Target, a cyclic-phosphate processing Receiver domain-containing protein from Flavobacteriales: MKKTPPSYLFLDDLRIPSEAYSYPFNPIFLEKDWIIVCSYSEFVEWITQNGLPDCVSFDHDLSDVESLQEKTGFDCANWLVEYCMDNRLDCPAFYCHSMNPVGKSKILGLLMQFKSFQKSQ

Starting binder, a nanobody: QVQLVETGGGLVQPGGSLRLSCTASGFTDPLIIMTWYRQAPGKQRELVAVILSTNGHTNYTDSVRGRFTISRDNTKNMVYLQMNSLKPEDTAVYYCNVNSPDSWGQGTQVTVSS

Here is the predicted structure of the unmutated complex.
């Protein structure tokens, strides 16, 4: 049986990874084959169907055309934490390429605290 | 420096209930991950329950699921553990933590005995 290759999930409704390389200046956005999801619904569906990715990079400001409530990258990060807790999975590696400083702080704050929590187990 | 104070422990008969409380202070970051641990004599500290402050999501170790309920006060940095249907195996010192692995309170003793 073939080993599953590592998967890199890029959450952004407007940009592709090469555009995020310029800001926040991280070469990983050019070095990996990223799978692009454009909304909360796509994020949840992809992970539910394919399993937890090895790495996720988040934008904050998204459109979710399948919801009357606007969902953000922070909502995706919260869902990811719940998914990991409920399925006893390690938090994947993560980045945040959002240009929204408040949203970036919320996403990184949540994920950093969750990863620290898991390391203390 | 994070400071944690646990209260509410005591001696109770099997099948009884206790409600533990935890007050957290001295933190500089928002409290997102809030937990209860317990430690029986001669054993390592084990996770009992966790709650996410962002949405109220909870999880429990298998041995307490359905008997214990973790909760928090959104307006105060307080965390609670409602313990029902207590068993002798629940005897331990109970500790809360707010994702601060180097800062622990004195804990509160729970003893379940006939």
């Amino acid at each position: 049986m073939k080993k599953t290759p590592p998967s890199y999930l890029f959450l952004d409704d407007l940009r592709i990874p090469s555009e995020a390389y310029s800001y926040p200046f991280n070469p990983i956005f050019l070095e990996k084959d990223w799978i692009i999801v454009c909304s909360y619904s796509e994020f949840v569906e992809w992970i539910t169907q394919n399993g937890l990715p090895d790495c996720v990079s988040f934008d904050h400001d998204l459109s979710d055309v399948e919801s009357l409530q606007e969902k953000t990258g922070f909502d995706c990060a919260n869902w990811l934490v719940e998914y990991c807790m409920d399925n006893r999975l390690d938090c994947p590696a993560f980045y945040c390429h959002s240009m929204n400083p408040v949203g970036k702080s919320k996403i990184l704050g949540l994920l950093m605290q969750f990863k620290s929590f898991q390391k203390s187990q | 420096q994070v400071q944690l104070v646990e209260t509410g422990g005591g001696l109770v008969q099997p099948g009884g209930s206790l409600r533990l409380s935890c007050t957290a202070s001295g933190f500089t970051d928002p409290l997102i991950i809030m937990t209860w641990y317990r430690q029986a004599p001669g054993k390592q500290r084990e996770l009992v329950a966790v709650i996410l402050s962002t949405n109220g999501h909870t999880n429990y170790t298998d041995s307490v699921r359905g008997r214990f309920t973790i909760s928090r006060d959104n307006t105060k940095n307080m965390v609670y553990l409602q313990m029902n249907s207590l068993k002798p195996e629940d005897t331990a010192v109970y500790y809360c933590n707010v994702n601060s692995p180097d800062s622990w309170g004195q804990g509160t003793q729970v003893t379940v005995s006939s």

The site is largely helical. Target residues V81, M85, L110, F114 and F117 offer hydrophobic surface, while N78, E82, D86, R88 and Q113 offer polar partners. The binder meets them with its three CDR loops and some framework residues. Substitution positions always refer to the binder, numbered sequentially rather than by an antibody scheme.

All structures and changes in binding here come from computation, not measurement. Each variant is compared with the baseline, the best design so far.

## Variant 1

Consider L to V at position 52, where the CDR2 leucine rests against target V81 and M85. Predicted affinity falls far below the baseline. No reliable bound structure emerges, perhaps because the shorter valine cannot reach these residues.

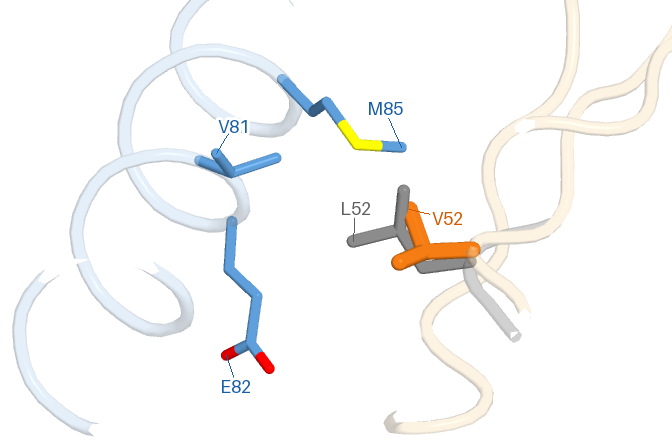
L to V at position 52, overlaid on the baseline pose near V81, E82 and M85, with the old side chain gray, the new one orange and target residues blue. Throughout, dashed lines are the polar contacts of just the one model drawn; the text follows the consensus of the predictions, so the two can differ.

## Variant 2

This variant pairs D to F at position 29 with N to I at position 59. Binder D29 grazes target Q113, and N59 hydrogen-bonds to the target backbone at M85. Predicted affinity is diminished. The phenylalanine remains peripheral, while the isoleucine contacts M85 without the hydrogen bond. That loss may matter, though neither substitution is tested alone.

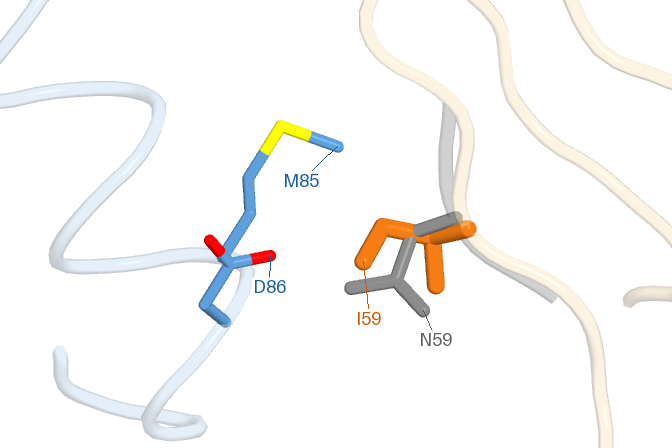
N to I at position 59, beside target M85 and D86.

## Variant 3

N to S at position 99 replaces a CDR3 residue that hydrogen-bonds with target Q113, S116 and F117. Modelled binding stays about where it was, and the baseline stands. Serine touches S116 and F117, with a backbone hydrogen bond to S116. Binder Y37 loses its bond to target Q121, but N59 gains one to target D86, so the changes may offset each other.

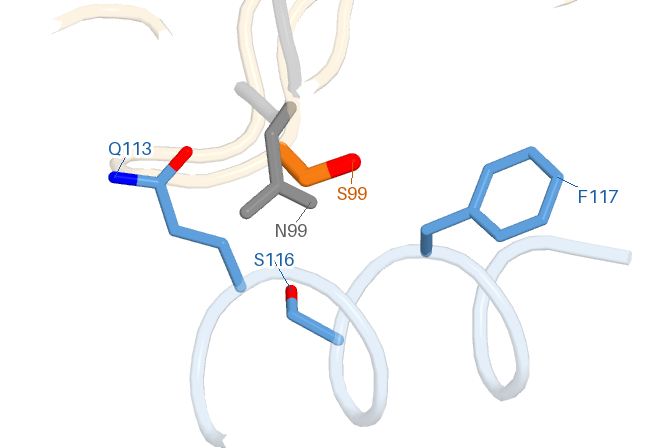
N to S at position 99, beside target Q113, S116 and F117.

## Variant 4

P to D at position 101 alters a CDR3 residue with no lasting target contact. The variant outperforms the baseline in predicted binding and becomes the new baseline. The aspartate also stays clear of the target, and binder P30 and N99 lose hydrogen bonds to target Q113. The contacts do not explain the gain.

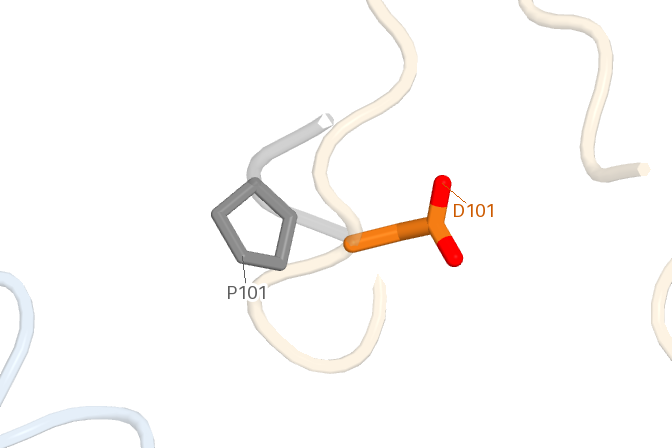
P to D at position 101, with the old binder overlaid on the new pose and no target residue close enough to draw.

## Variant 5

T to S at position 54 comes with H to K at position 57. Binder T54 touches target F74 and hydrogen-bonds to N78, while H57 lies against E82 and M85 and hydrogen-bonds to D86. The pair renders the binder far less sticky in the prediction, with no dependable pose. Lysine complements the nearby acids in charge, but losing the histidine ring or the threonine methyl may cost more.

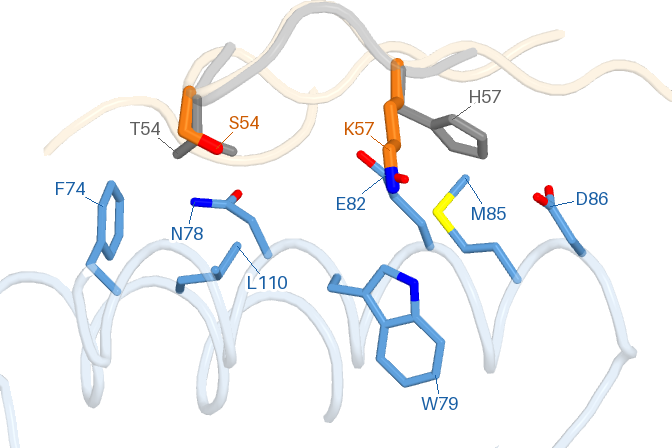
T to S at position 54 and H to K at position 57, overlaid on the baseline pose near target F74, N78, E82, M85 and D86.

## Variant 6

I to Y at position 33 changes a CDR1 residue nestled against target Q113, F114 and F117. Predicted binding deteriorates sharply. Tyrosine reaches target V81 and M85 and hydrogen-bonds to the L110 backbone, but leaves F117, and binder H57 loses target M85. The ring probably disturbs a close fit despite its added contacts.

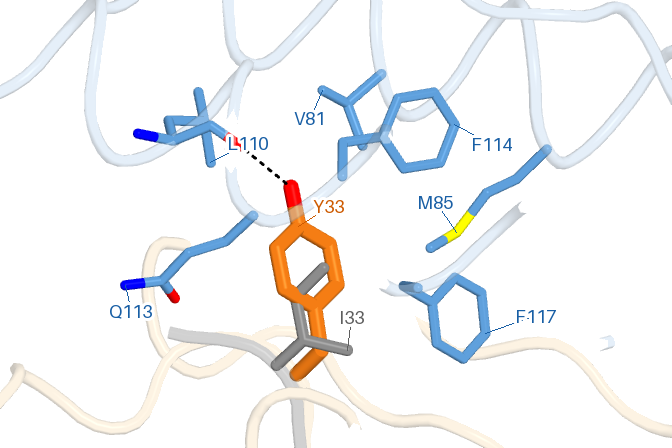
I to Y at position 33, among target V81, M85, L110, Q113, F114 and F117.

## Variant 7

Consider I to S at position 32 with L to Y at position 52. The isoleucine covers target G109, L110 and Q113, and the leucine covers V81 and M85. Computed affinity is greatly lowered, and the complex cannot be modelled reliably. Serine removes hydrophobic surface and tyrosine adds bulk, so either could be responsible.

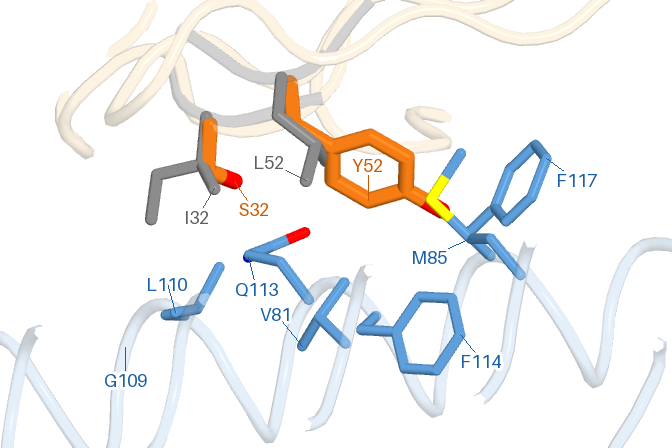
I to S at position 32 and L to Y at position 52, overlaid on the baseline pose near target V81, M85, L110 and Q113.

## Variant 8

I to E at position 32 accompanies V to Y at position 50. Binder I32 lies on target G109, L110 and Q113, and V50 on M85 and F117. Predicted affinity is severely diminished, with no trustworthy pose. A charge beside target L110 or crowding at position 50 could account for this.

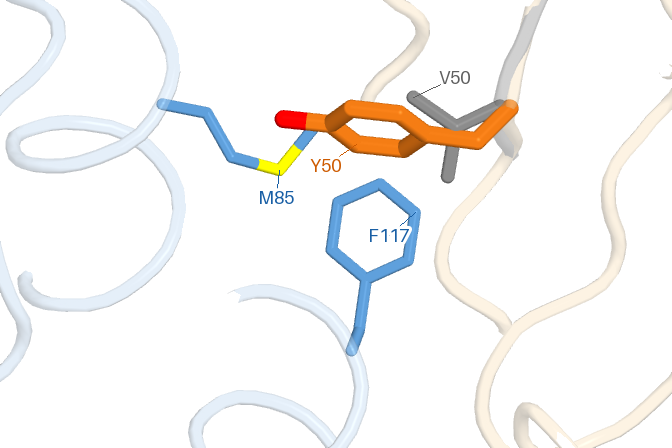
V to Y at position 50, overlaid on the baseline pose near target M85 and F117.

## Variant 9

I to F at position 33 and V to I at position 50 enlarge two residues that share target F117. I33 also touches target Q113 and F114, and V50 touches M85. Modelled binding shifts very unfavorably. The phenylalanine loses F114 and the isoleucine loses M85, suggesting that the larger pair fits less closely.

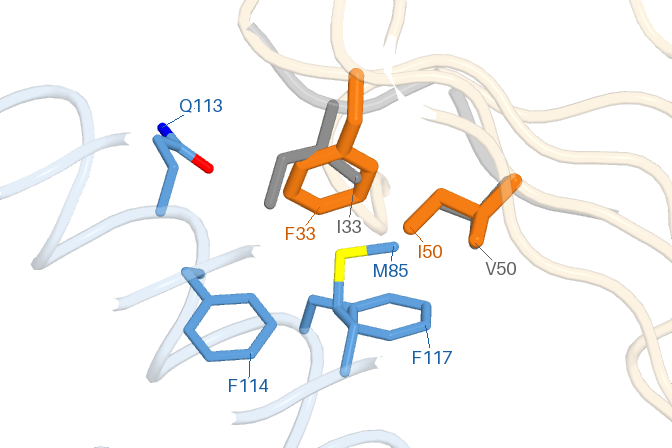
I to F at position 33 and V to I at position 50, near target M85, Q113, F114 and F117.

## Variant 10

V to I at position 50 now appears alone, at the contact with target M85 and F117. Its predicted binding falls far short of the baseline, and no convincing complex forms. One extra carbon seems too much here, and could suffice to explain variant 9.

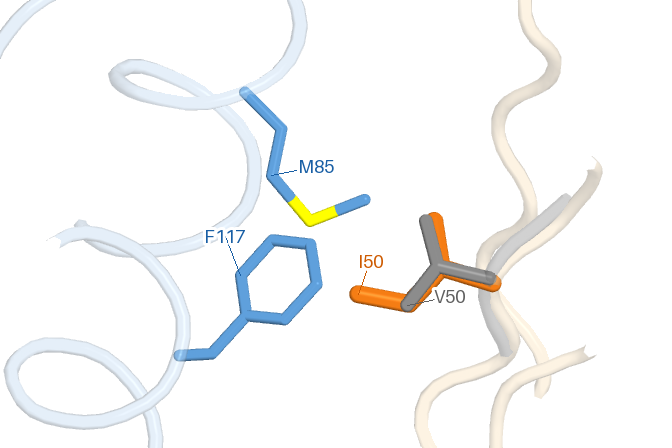
V to I at position 50, beside target M85 and F117.

## Variant 11

I to V at position 32 trims the residue on target G109, L110 and Q113, while L to K at position 52 puts a charge where leucine meets V81 and M85. The modelled binder becomes much less sticky and has no reliable pose. Lysine on a hydrophobic patch is the likelier cause, though the valine may contribute.

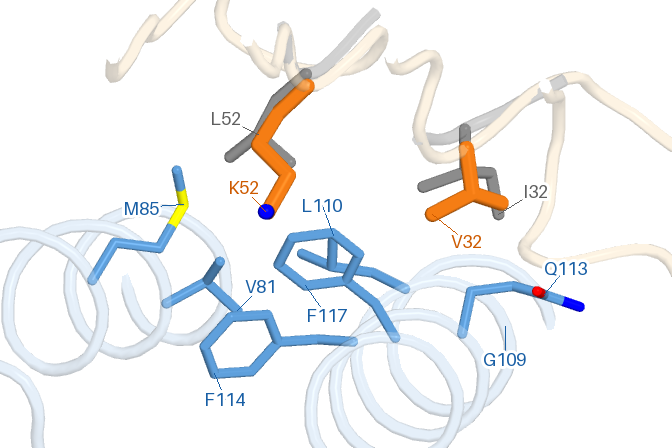
I to V at position 32 and L to K at position 52, overlaid on the baseline pose near target V81, M85, L110 and Q113.

## Variant 12

N to Q at position 55 joins N to V at position 59. The asparagines hydrogen-bond to target E82 and the M85 backbone, respectively. Predicted binding deteriorates. Glutamine only brushes target D75, N78 and E82, and valine contacts M85. Binder H57 loses M85, while N99 gains a hydrogen bond to target Q113. Losing both original bonds plausibly outweighs that gain.

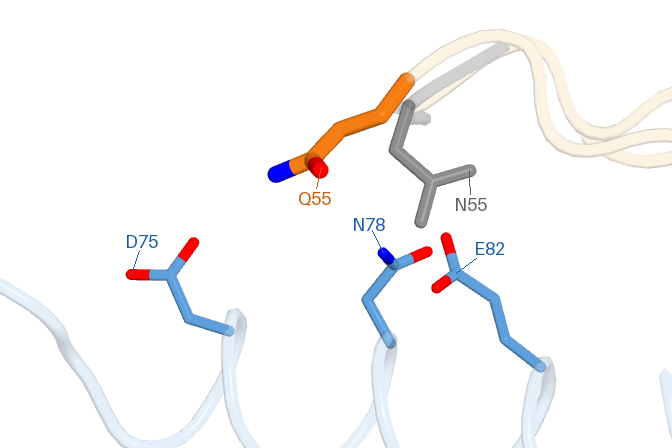
N to Q at position 55, near target D75, N78 and E82.

## Variant 13

Consider L to A at position 52, the contact with target V81 and M85. Computed affinity drops steeply, and the pose is uncertain. As with valine, the smaller side chain probably leaves the patch uncovered.

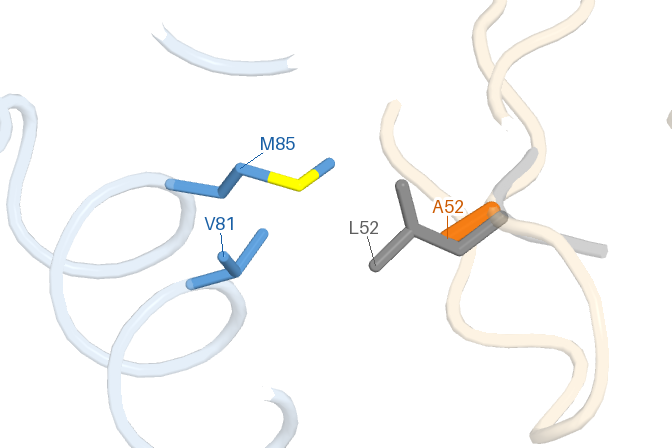
L to A at position 52, overlaid on the baseline pose near target V81 and M85.

## Variant 14

N to T at position 55 comes with T to S at position 58. Binder N55 hydrogen-bonds to target E82, and T58 has no persistent contact. Predicted affinity improves, and both substitutions enter the baseline. T55 keeps the hydrogen bond and also fits against target N78 and E82. S58 skims target M85, which binder V50 no longer touches. The threonine's added packing may help, but the credit cannot be divided.

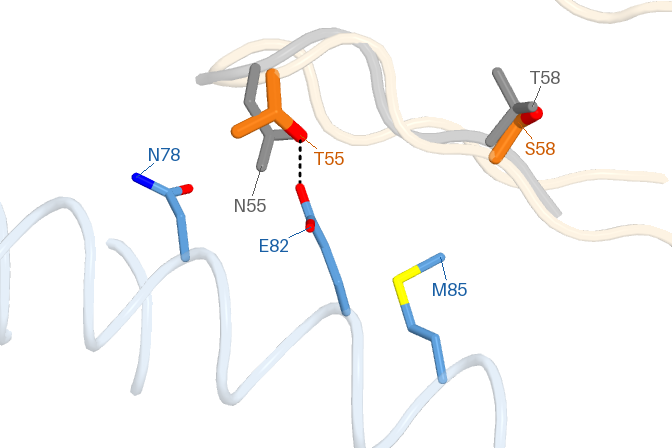
N to T at position 55 and T to S at position 58, near target N78, E82 and M85.

## Variant 15

I to R at position 33 and T to K at position 55 replace residues contacting target Q113, F114 and F117, and N78 and E82, respectively. Modelled binding shifts strongly for the worse, without a credible pose. Arginine likely suits the aromatic patch poorly, and lysine may be too long to mimic threonine.

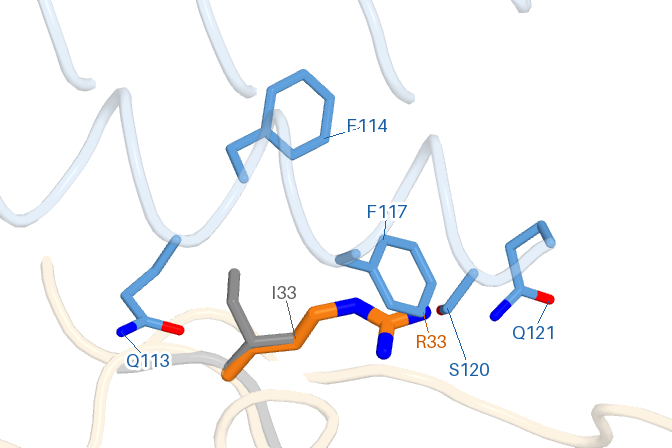
I to R at position 33, overlaid on the baseline pose near target Q113, F114 and F117.

## Variant 16

H to T at position 57 removes a ring that contacts target E82 and M85 and hydrogen-bonds to D86. The variant greatly underperforms the baseline in predicted binding. Threonine retains only E82, apparently lacking the reach to span all three.

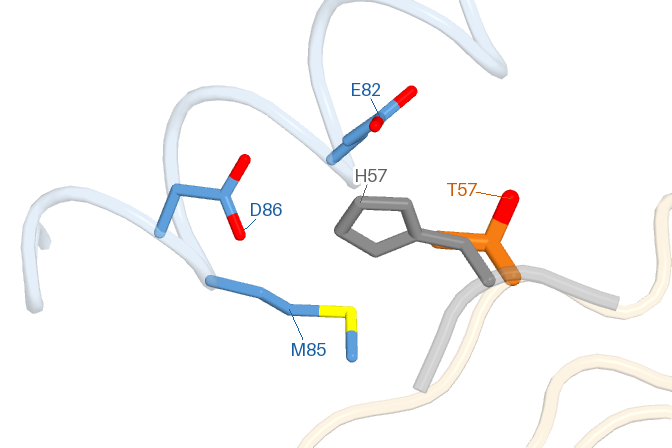
H to T at position 57, beside target E82, M85 and D86.

## Variant 17

T to E at position 35 changes a CDR1 residue touching target F117. The binder is predicted to be about as sticky as before, so the baseline stands. Glutamate still contacts F117, perhaps through its methylene groups. Binder L47 gains contact with target Q121, and N99 gains a backbone hydrogen bond to Q113, without evident benefit.

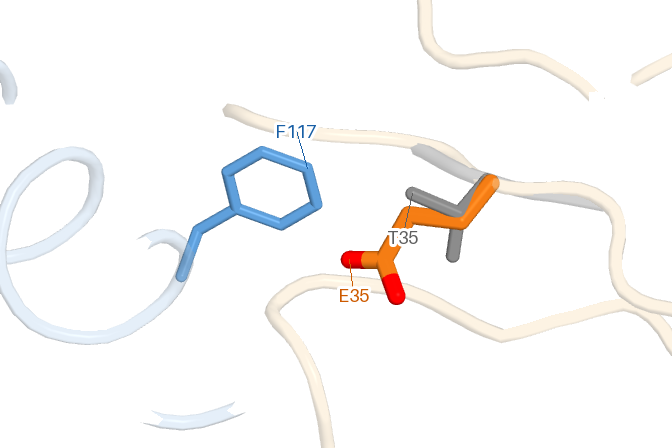
T to E at position 35, beside target F117.

## The resulting design

The best design is variant 14, carrying P to D at position 101, N to T at position 55 and T to S at position 58. Its interface is modelled with confidence, and it is predicted to bind far better than the starting nanobody.

Final sequence: QVQLVETGGGLVQPGGSLRLSCTASGFTDPLIIMTWYRQAPGKQRELVAVILSTTGHSNYTDSVRGRFTISRDNTKNMVYLQMNSLKPEDTAVYYCNVNSDDSWGQGTQVTVSS

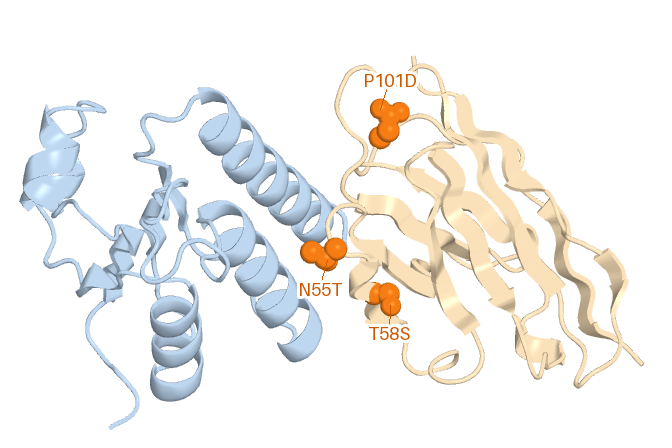
The final complex, with the target pale blue, the binder pale orange and the side chains that differ from the start as orange spheres.

## What this target wants

The predictions favor closely sized aliphatic side chains at the binder's central contacts: I33 against target F114 and F117, V50 against F117, and L52 against V81 and M85. Binder I32 near target L110 is worth keeping, although it is only ever changed alongside another residue.

Around this center, they favor polar residues that both pack and hydrogen-bond. Binder H57 spans target E82, M85 and D86, and T55, tested together with S58, engages E82. Binder T54 and N59 appear useful for their bonds to target N78 and the M85 backbone, on the weaker evidence of paired substitutions. Position 35 tolerates glutamate and position 99 tolerates serine, while aspartate is preferred to proline at position 101 for reasons the contacts leave unclear.

The predictions argue against enlarging binder residues 33 or 50, shrinking 52 or 57, and, more tentatively, placing charges against the hydrophobic center.